Side-chain substitutions in an antibody Fv modelled against a LuxR-family regulator

The target is a LuxR-family regulatory protein from Actinomycetes, possibly a single domain of it. The site is a largely helical surface that combines exposed charged side chains with a small nonpolar patch. All structures and binding outcomes here are computational predictions, and none comes from an experiment.

Target sequence: MLTTRELRIAELAARGLSNQEIGERLGLPSRTVGACLYRIFSRLGVTARAQLGEALKEHVAPAPAACVV

Starting Fv: VH: QVQLVQSGAEVKKPGSSVKVSCKVSGGSFSNRTINWVRQAPGQGLEWMGRINTLFDLTNYAQKFQGRVTITADESTSTAYMELSSLRSEDTAVYYCAREGRLGWLDIWGQGTMVTVSS VL: DIQMTQSPSSLSASVGDRVTITCQASQDIDDVLNWYQHKPGKAPNLLISDASKLRTGVPSRFSGSGSGTHFTFTISSLQPEDIATYYCQHDGYLLRLTFGQGTKLEIK

Folding the sequences together gives this model.
């Protein structure tokens, strides 16, 4: 289950934004985005950005916990 | 300068299908998301769906699920939206819009009028 | 899908007036809400992103605020060129977008 922040990062990545572009949009360092995506991949059971879109279609509503640096 | 050029107006009968094209010129087509939005006369903007050309991933609005198909042809830098089982309420102007660098709908086509009448 | 409800559906105001439009989301969308201006015969134009961020080149009389389920769009001093329909728009709920029904703004 993804947090609200994790879900937003994953959705932007599924739309093709780079770590830098996601960071620019969300006000986060690109390194932080990369760390969050690494954890998101593990939690969704995926190994590549190309798999995020389909994995997100099956995901339920986010939990209140947030991704931290 | 990026431009989105759409196919011309169409008149269709109920029960038929329409396929609208959206050619991207003056910029990148690859790894960009193309969205389709319509506006029926006197109505607001209504998102129909999108395609991400990098991942070949489609997402459709629930209302159009099963009737809409969005595709892309990288060789011609053209996206397509096909709407089937047309009804009179599908009469609208159909727009394509490309997501810009940060994912907002920054660049829009000129619109394609589709009229559905018996 | 998330539903976006705008108020009012239409309004008339005088040049120089402060104009306020609201948008309510059917569930918490954090600050993921954009405001578009749409004039007849033209493509929609993004004015405000992520609830409150004014886009480059957009006049400072436009502003936005809010988070969660309730959002406000304001024109501080209405100008004749601001005649348009304004839409709130949520992008990013399970990779789907939603527009509000729009607010038609006219000058008295």

Binder residues are labelled VH or VL, and all others belong to the target. Numbering runs sequentially along each chain and follows no antibody scheme. In the starting model, VH Glu99 and VL Asp91 form salt bridges with Arg15, and the latter also pairs with Arg25. CDR-H3 lies along Glu21, Glu24 and Arg25, CDR-H2 covers Ala14, Arg49 and Ala50, and acidic VL residues meet Arg8.

The first trial changes VH Leu102 to Ile in CDR-H3, and predicted target engagement falls sharply relative to the starting design, which is kept. The leucine rests against Glu21 and Glu24, and its backbone hydrogen-bonds to Arg25. The variant cannot be placed reliably, so it is only an inference that branching nearer the backbone disturbs this fit.

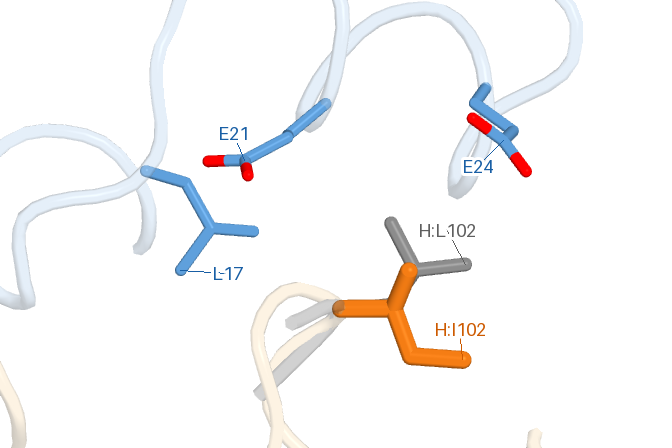
VH Leu102 to Ile, overlaid on the earlier pose near Leu17, Glu21 and Glu24, with the old side chain gray, the new one orange and target residues blue. Each close-up shows one of several predicted models, with close polar atoms joined by dashes; the text goes by what most predictions agree on, which may be fewer bonds.

In the model, VL Val32 to Leu in CDR-L1 appears to leave the Fv better at binding, and it is carried forward. Both side chains contact Arg8, but the longer leucine may cover its aliphatic stem more fully. The salt bridges also shift: VL Asp31 and VL Asp50 release Arg8, while VL Asp30 pairs with Arg5.

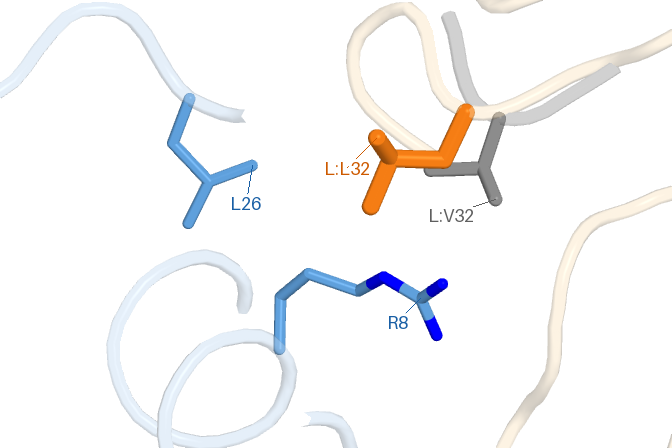
VL Val32 to Leu, with Arg8 and Leu26.

VH Asn52 to Ile in CDR-H2 yields a tighter predicted binder and joins the best design so far. The side chain stays against Arg15 but gives up a hydrogen bond to its backbone, as does VH Thr33. VH Leu54 and VH Phe55 settle onto Gly16, while VH Leu57 leaves Gly53. Close nonpolar packing may be worth more here than the hydrogen bonds.

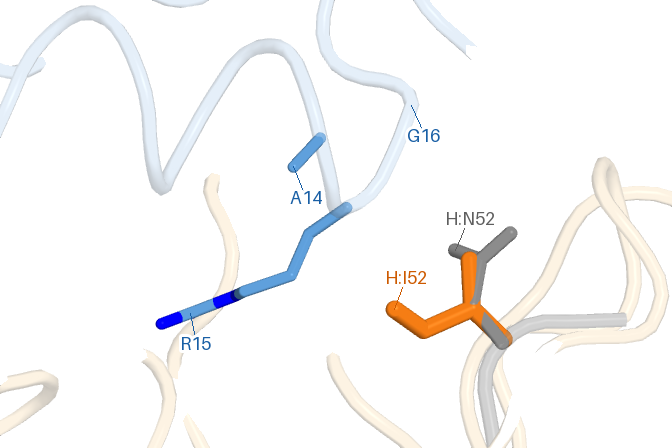
VH Asn52 to Ile, with Ala14, Arg15 and Gly16.

The next trial pairs VH Thr58 to Gln with VL Gly92 to Gln, probably leaving predicted affinity unchanged, and neither is kept. VH position 58 has no persistent contact in either model. In CDR-L3, the glycine only grazes the target, whereas VL Gln92 hydrogen-bonds to the Arg8 backbone and lies against Arg8, Glu11 and Leu12. These added contacts bring the pair no evident benefit.

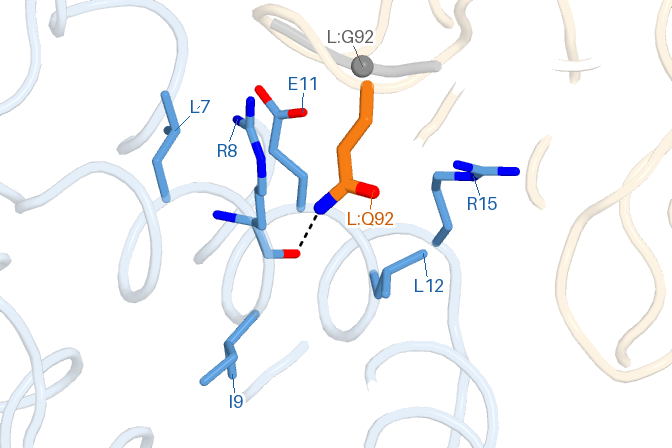
VL Gly92 to Gln, with Arg8, Glu11, Leu12 and Arg15.

With VL Tyr93 to Val in CDR-L3, computed binding is essentially unaffected, and the tyrosine stays. Its ring rests on Leu7, whereas valine merely brushes Glu11, suggesting that the ring contributes little.

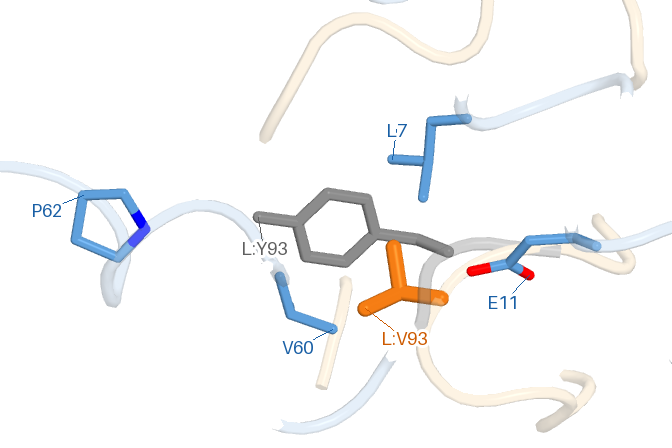
VL Tyr93 to Val, with Leu7, Glu11 and Val60.

The predicted affinity conferred by VH Ile52 to Tyr trails that of the best design so far, so isoleucine is retained. Tyrosine contacts Arg15 and Gly16, and VH Thr33 and VH Leu57 recover their earlier contacts. However, VH Leu54 loses Gly16, and VH Phe55 loses both Gly16 and Ala14. The bulky ring seems to displace its neighbours in the loop.

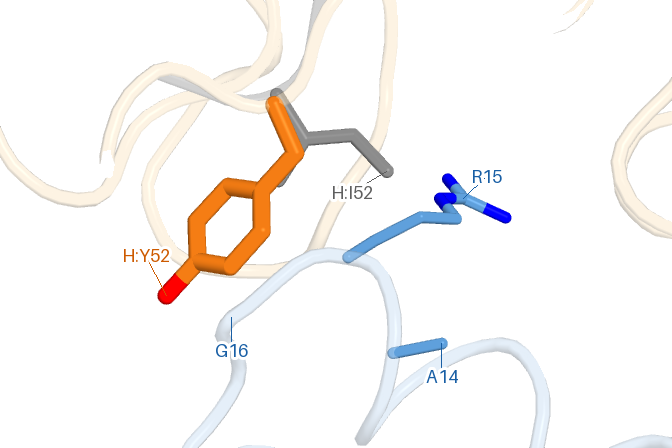
VH Ile52 to Tyr, with Ala14, Arg15 and Gly16.

The joint effect of VH Phe55 to Tyr and VH Leu57 to Phe in CDR-H2 is improved predicted engagement, and both are carried forward. VH Tyr55 keeps Ala14, Arg49 and Ala50, although the loop loses its contacts with Gly16. Where the leucine touched Ala50, VH Phe57 spans Gly53, Glu54 and Lys57. A flat ring plausibly suits the helix face left open by a glycine, but neither substitution can be credited separately.

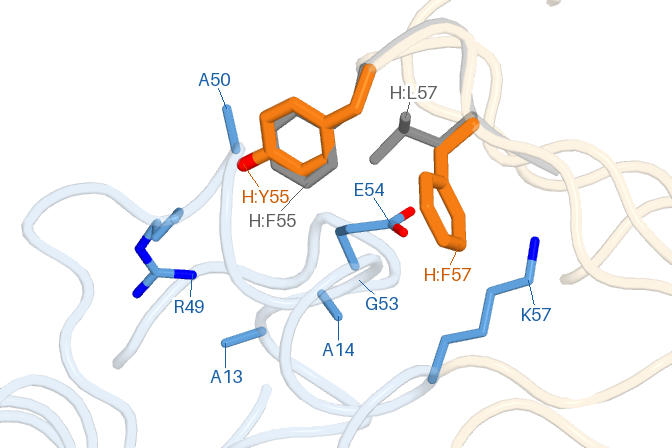
VH Phe55 to Tyr and VH Leu57 to Phe, with Ala14, Arg49, Ala50, Gly53, Glu54 and Lys57.

VH Tyr55 to Ser appears to make the modelled Fv far worse at binding and is discarded. Serine retains Ala50 but reaches neither Ala14 nor Arg49, and VL Asp50 no longer lies against Arg25. A hydroxyl alone seems unable to replace a ring that bridges two helices.

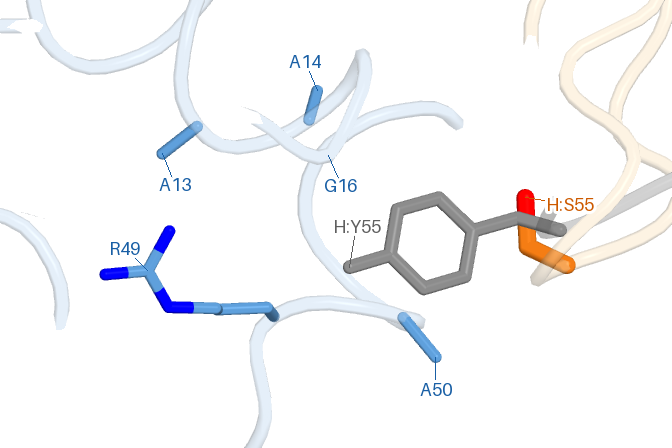
VH Tyr55 to Ser, with Ala14, Arg49 and Ala50.

Applied together, VL Leu32 to Val and VL Leu94 to Ile yield a predicted binder roughly equivalent to the best design so far, which stands. The restored valine keeps Arg8 but loses the Leu26 contact that leucine now makes. In CDR-L3, VL Ile94 trades Leu7 for Leu56 and Lys57, keeping Val60 and its backbone hydrogen bond to Glu11. VL Asp50 switches from Arg25 to Arg8, and VL Asp91 also releases Arg25. Gains and losses may cancel, or the leucine at VL position 32 may matter less in this background.

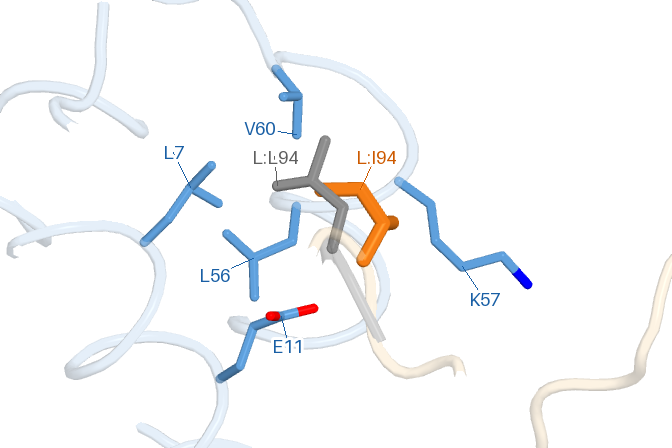
VL Leu94 to Ile, with Leu7, Glu11, Leu56, Lys57 and Val60.

For VH Thr33 to Asp in CDR-H1, the prediction points to a large loss of affinity, and threonine is kept. Aspartate turns a glancing contact with Arg15 into a salt bridge, but VH Arg101 loses its packing on Glu21, VH Leu102 on Glu24 and VL Asp50 on Arg25. Arg15 already has acidic partners, so another buried carboxylate may repel them and unsettle CDR-H3.

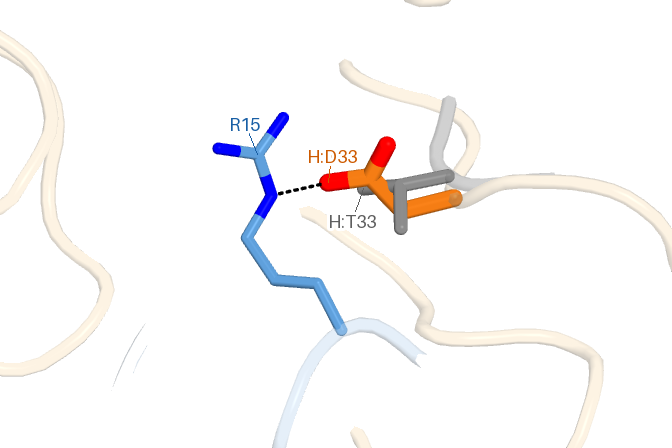
VH Thr33 to Asp, with Arg15.

When VH Gly103 to Tyr is combined with VL Asp91 to Gln, computed binding suffers severely, and both are dropped. The CDR-H3 backbone hydrogen bond to Arg15 disappears, and the tyrosine only skims Arg25. In CDR-L3, glutamine offers a hydrogen bond to Arg25 in place of salt bridges to Arg15 and Arg25. VH Leu102 also comes away from Glu21 and Glu24. Crowding, lost charge or both could be responsible.

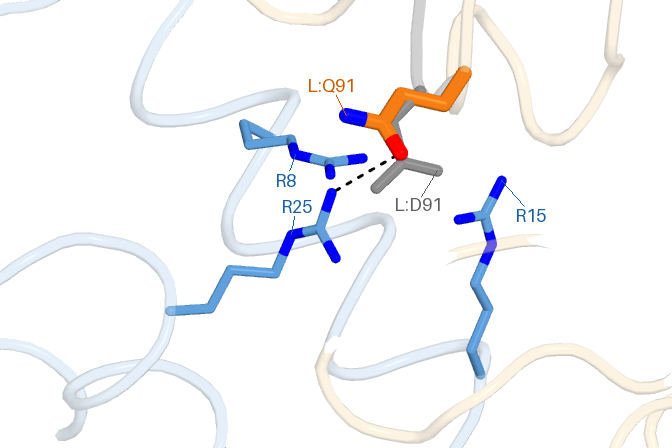
VL Asp91 to Gln, with Arg8, Arg15 and Arg25.

The expected affinity with VL Tyr93 to Glu about equals that of the best design so far, which is unchanged. Like valine, glutamate gives up Leu7 and makes only marginal contact with Glu11, while the VL Leu95 backbone gains a hydrogen bond to Glu11. This position appears tolerant of both size and charge.

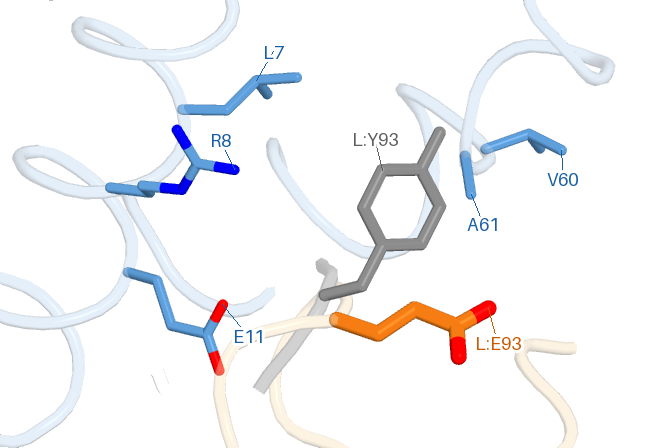
VL Tyr93 to Glu, with Leu7, Arg8 and Glu11.

The effect of VH Tyr55 to Leu is greatly reduced predicted engagement, so tyrosine remains. Like serine, leucine holds Ala50 but loses Ala14 and Arg49. Hydrophobicity alone therefore seems insufficient, and the reach and flat face of an aromatic ring probably matter.

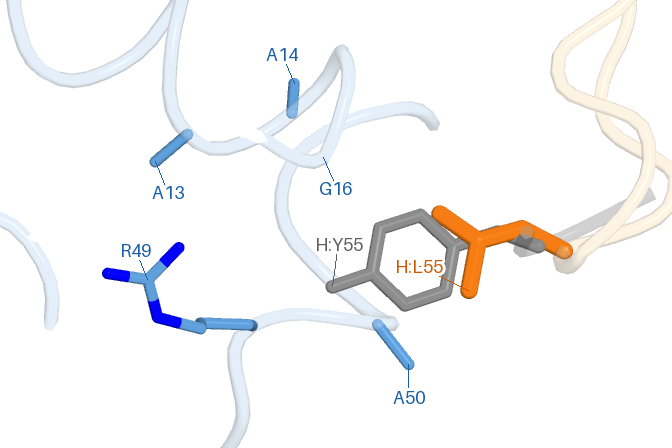
VH Tyr55 to Leu, with Ala14, Arg49 and Ala50.

In the model, VL Asp50 to Gly in CDR-L2 leaves the Fv worse at binding, and it is not adopted. The aspartate lies against Arg25 and forms a salt bridge with it, whereas glycine makes no lasting contact. Removing this countercharge is the likely cost.

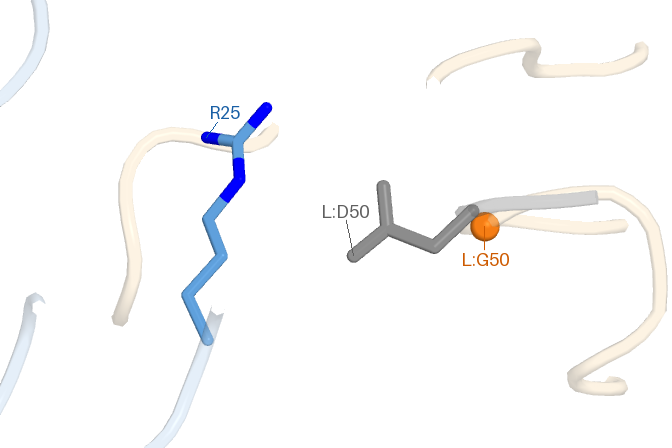
VL Asp50 to Gly, with Arg25.

VL Asp28 to Gln in CDR-L1 yields a binder predicted to match the best design so far, and it is set aside. The aspartate has no stable contact. The variant gains a backbone hydrogen bond to Arg8 but loses the packing of VL Asp50 on Arg25, with no evident net effect.

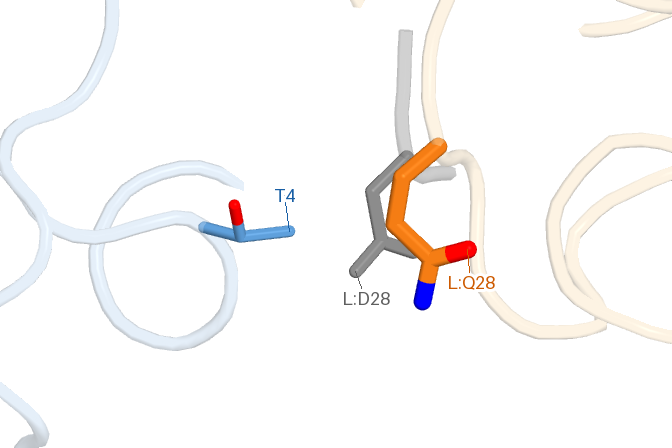
VL Asp28 to Gln, with Thr4.

For VL Asp91 to Ile, the calculation signals a large affinity loss, and aspartate is retained. It normally pairs with Arg15 and Arg25 and hydrogen-bonds to Arg8 through its backbone. The variant has no dependable pose from which to read contacts, but a nonpolar group presumably leaves the arginines poorly compensated. This agrees with the earlier pair that also removed the charge.

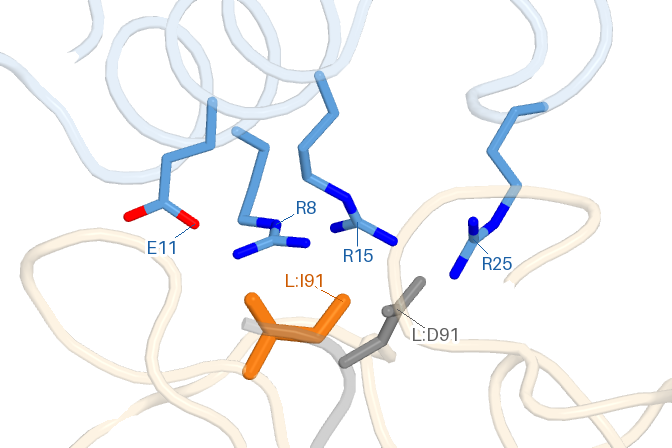
VL Asp91 to Ile, overlaid on the earlier pose with Arg8, Glu11, Arg15 and Arg25.

With VH Arg101 to Pro and VL Leu32 to Tyr together, predicted binding weakens, and neither is kept. In CDR-H3, the arginine lies on Glu21 and forms a salt bridge with Glu24, whereas proline only grazes Leu17 and Glu21. VL Tyr32 preserves the contacts with Arg8 and Leu26, although VL Asp50 loses its packing on Arg25. The missing salt bridge is a plausible cause, but the two effects are not separated.

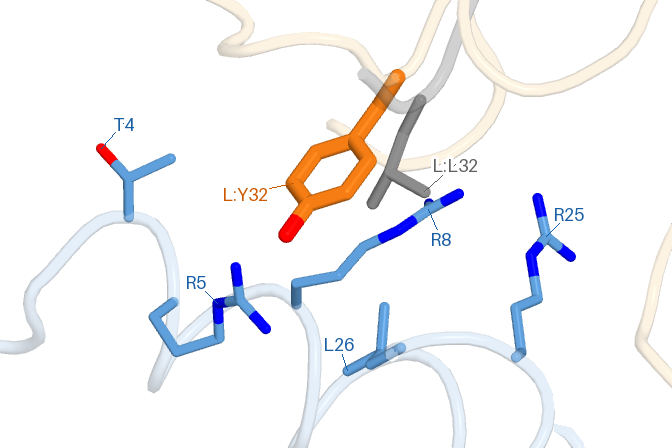
VL Leu32 to Tyr, with Arg8, Arg25 and Leu26.

The best design overall carries VL Val32 to Leu, VH Asn52 to Ile, VH Phe55 to Tyr and VH Leu57 to Phe. It is predicted to bind far better than the starting Fv, with moderate confidence in the modelled interface.

Final Fv: VH: QVQLVQSGAEVKKPGSSVKVSCKVSGGSFSNRTINWVRQAPGQGLEWMGRIITLYDFTNYAQKFQGRVTITADESTSTAYMELSSLRSEDTAVYYCAREGRLGWLDIWGQGTMVTVSS VL: DIQMTQSPSSLSASVGDRVTITCQASQDIDDLLNWYQHKPGKAPNLLISDASKLRTGVPSRFSGSGSGTHFTFTISSLQPEDIATYYCQHDGYLLRLTFGQGTKLEIK

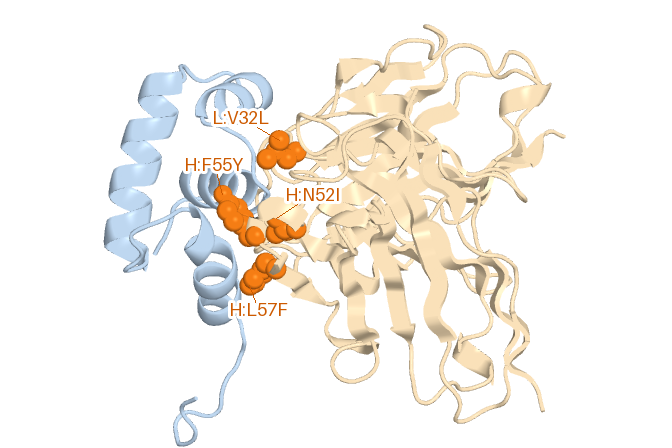
The final complex, with the target pale blue, the binder pale orange and side chains that differ from the start as orange spheres.

Against this target, the predictions favor a charged centre flanked by well-fitted nonpolar side chains. Arg15 and Arg25 are best met by acids at VL positions 91 and 50, alongside the untested VH Glu99. CDR-H3 is best left with VH Leu102 against Glu21 and Glu24, and probably with VH Arg101 and VH Gly103, each changed only as part of a pair. In CDR-H2, the models favor isoleucine at VH position 52 against Arg15 and an aromatic ring at VH position 55 across Ala14, Arg49 and Ala50, accompanied by VH Phe57 over Gly53. VL Leu32 suits Arg8 and Leu26, while VL positions 28 and 93 appear permissive.

The predictions disfavor an extra acid at VH position 33, tyrosine at VH position 52, smaller nonaromatic residues at VH position 55, isoleucine at VH position 102 and removal of the acids facing Arg25. Added hydrogen bonds or salt bridges do not by themselves improve predicted binding, particularly when existing packing is lost.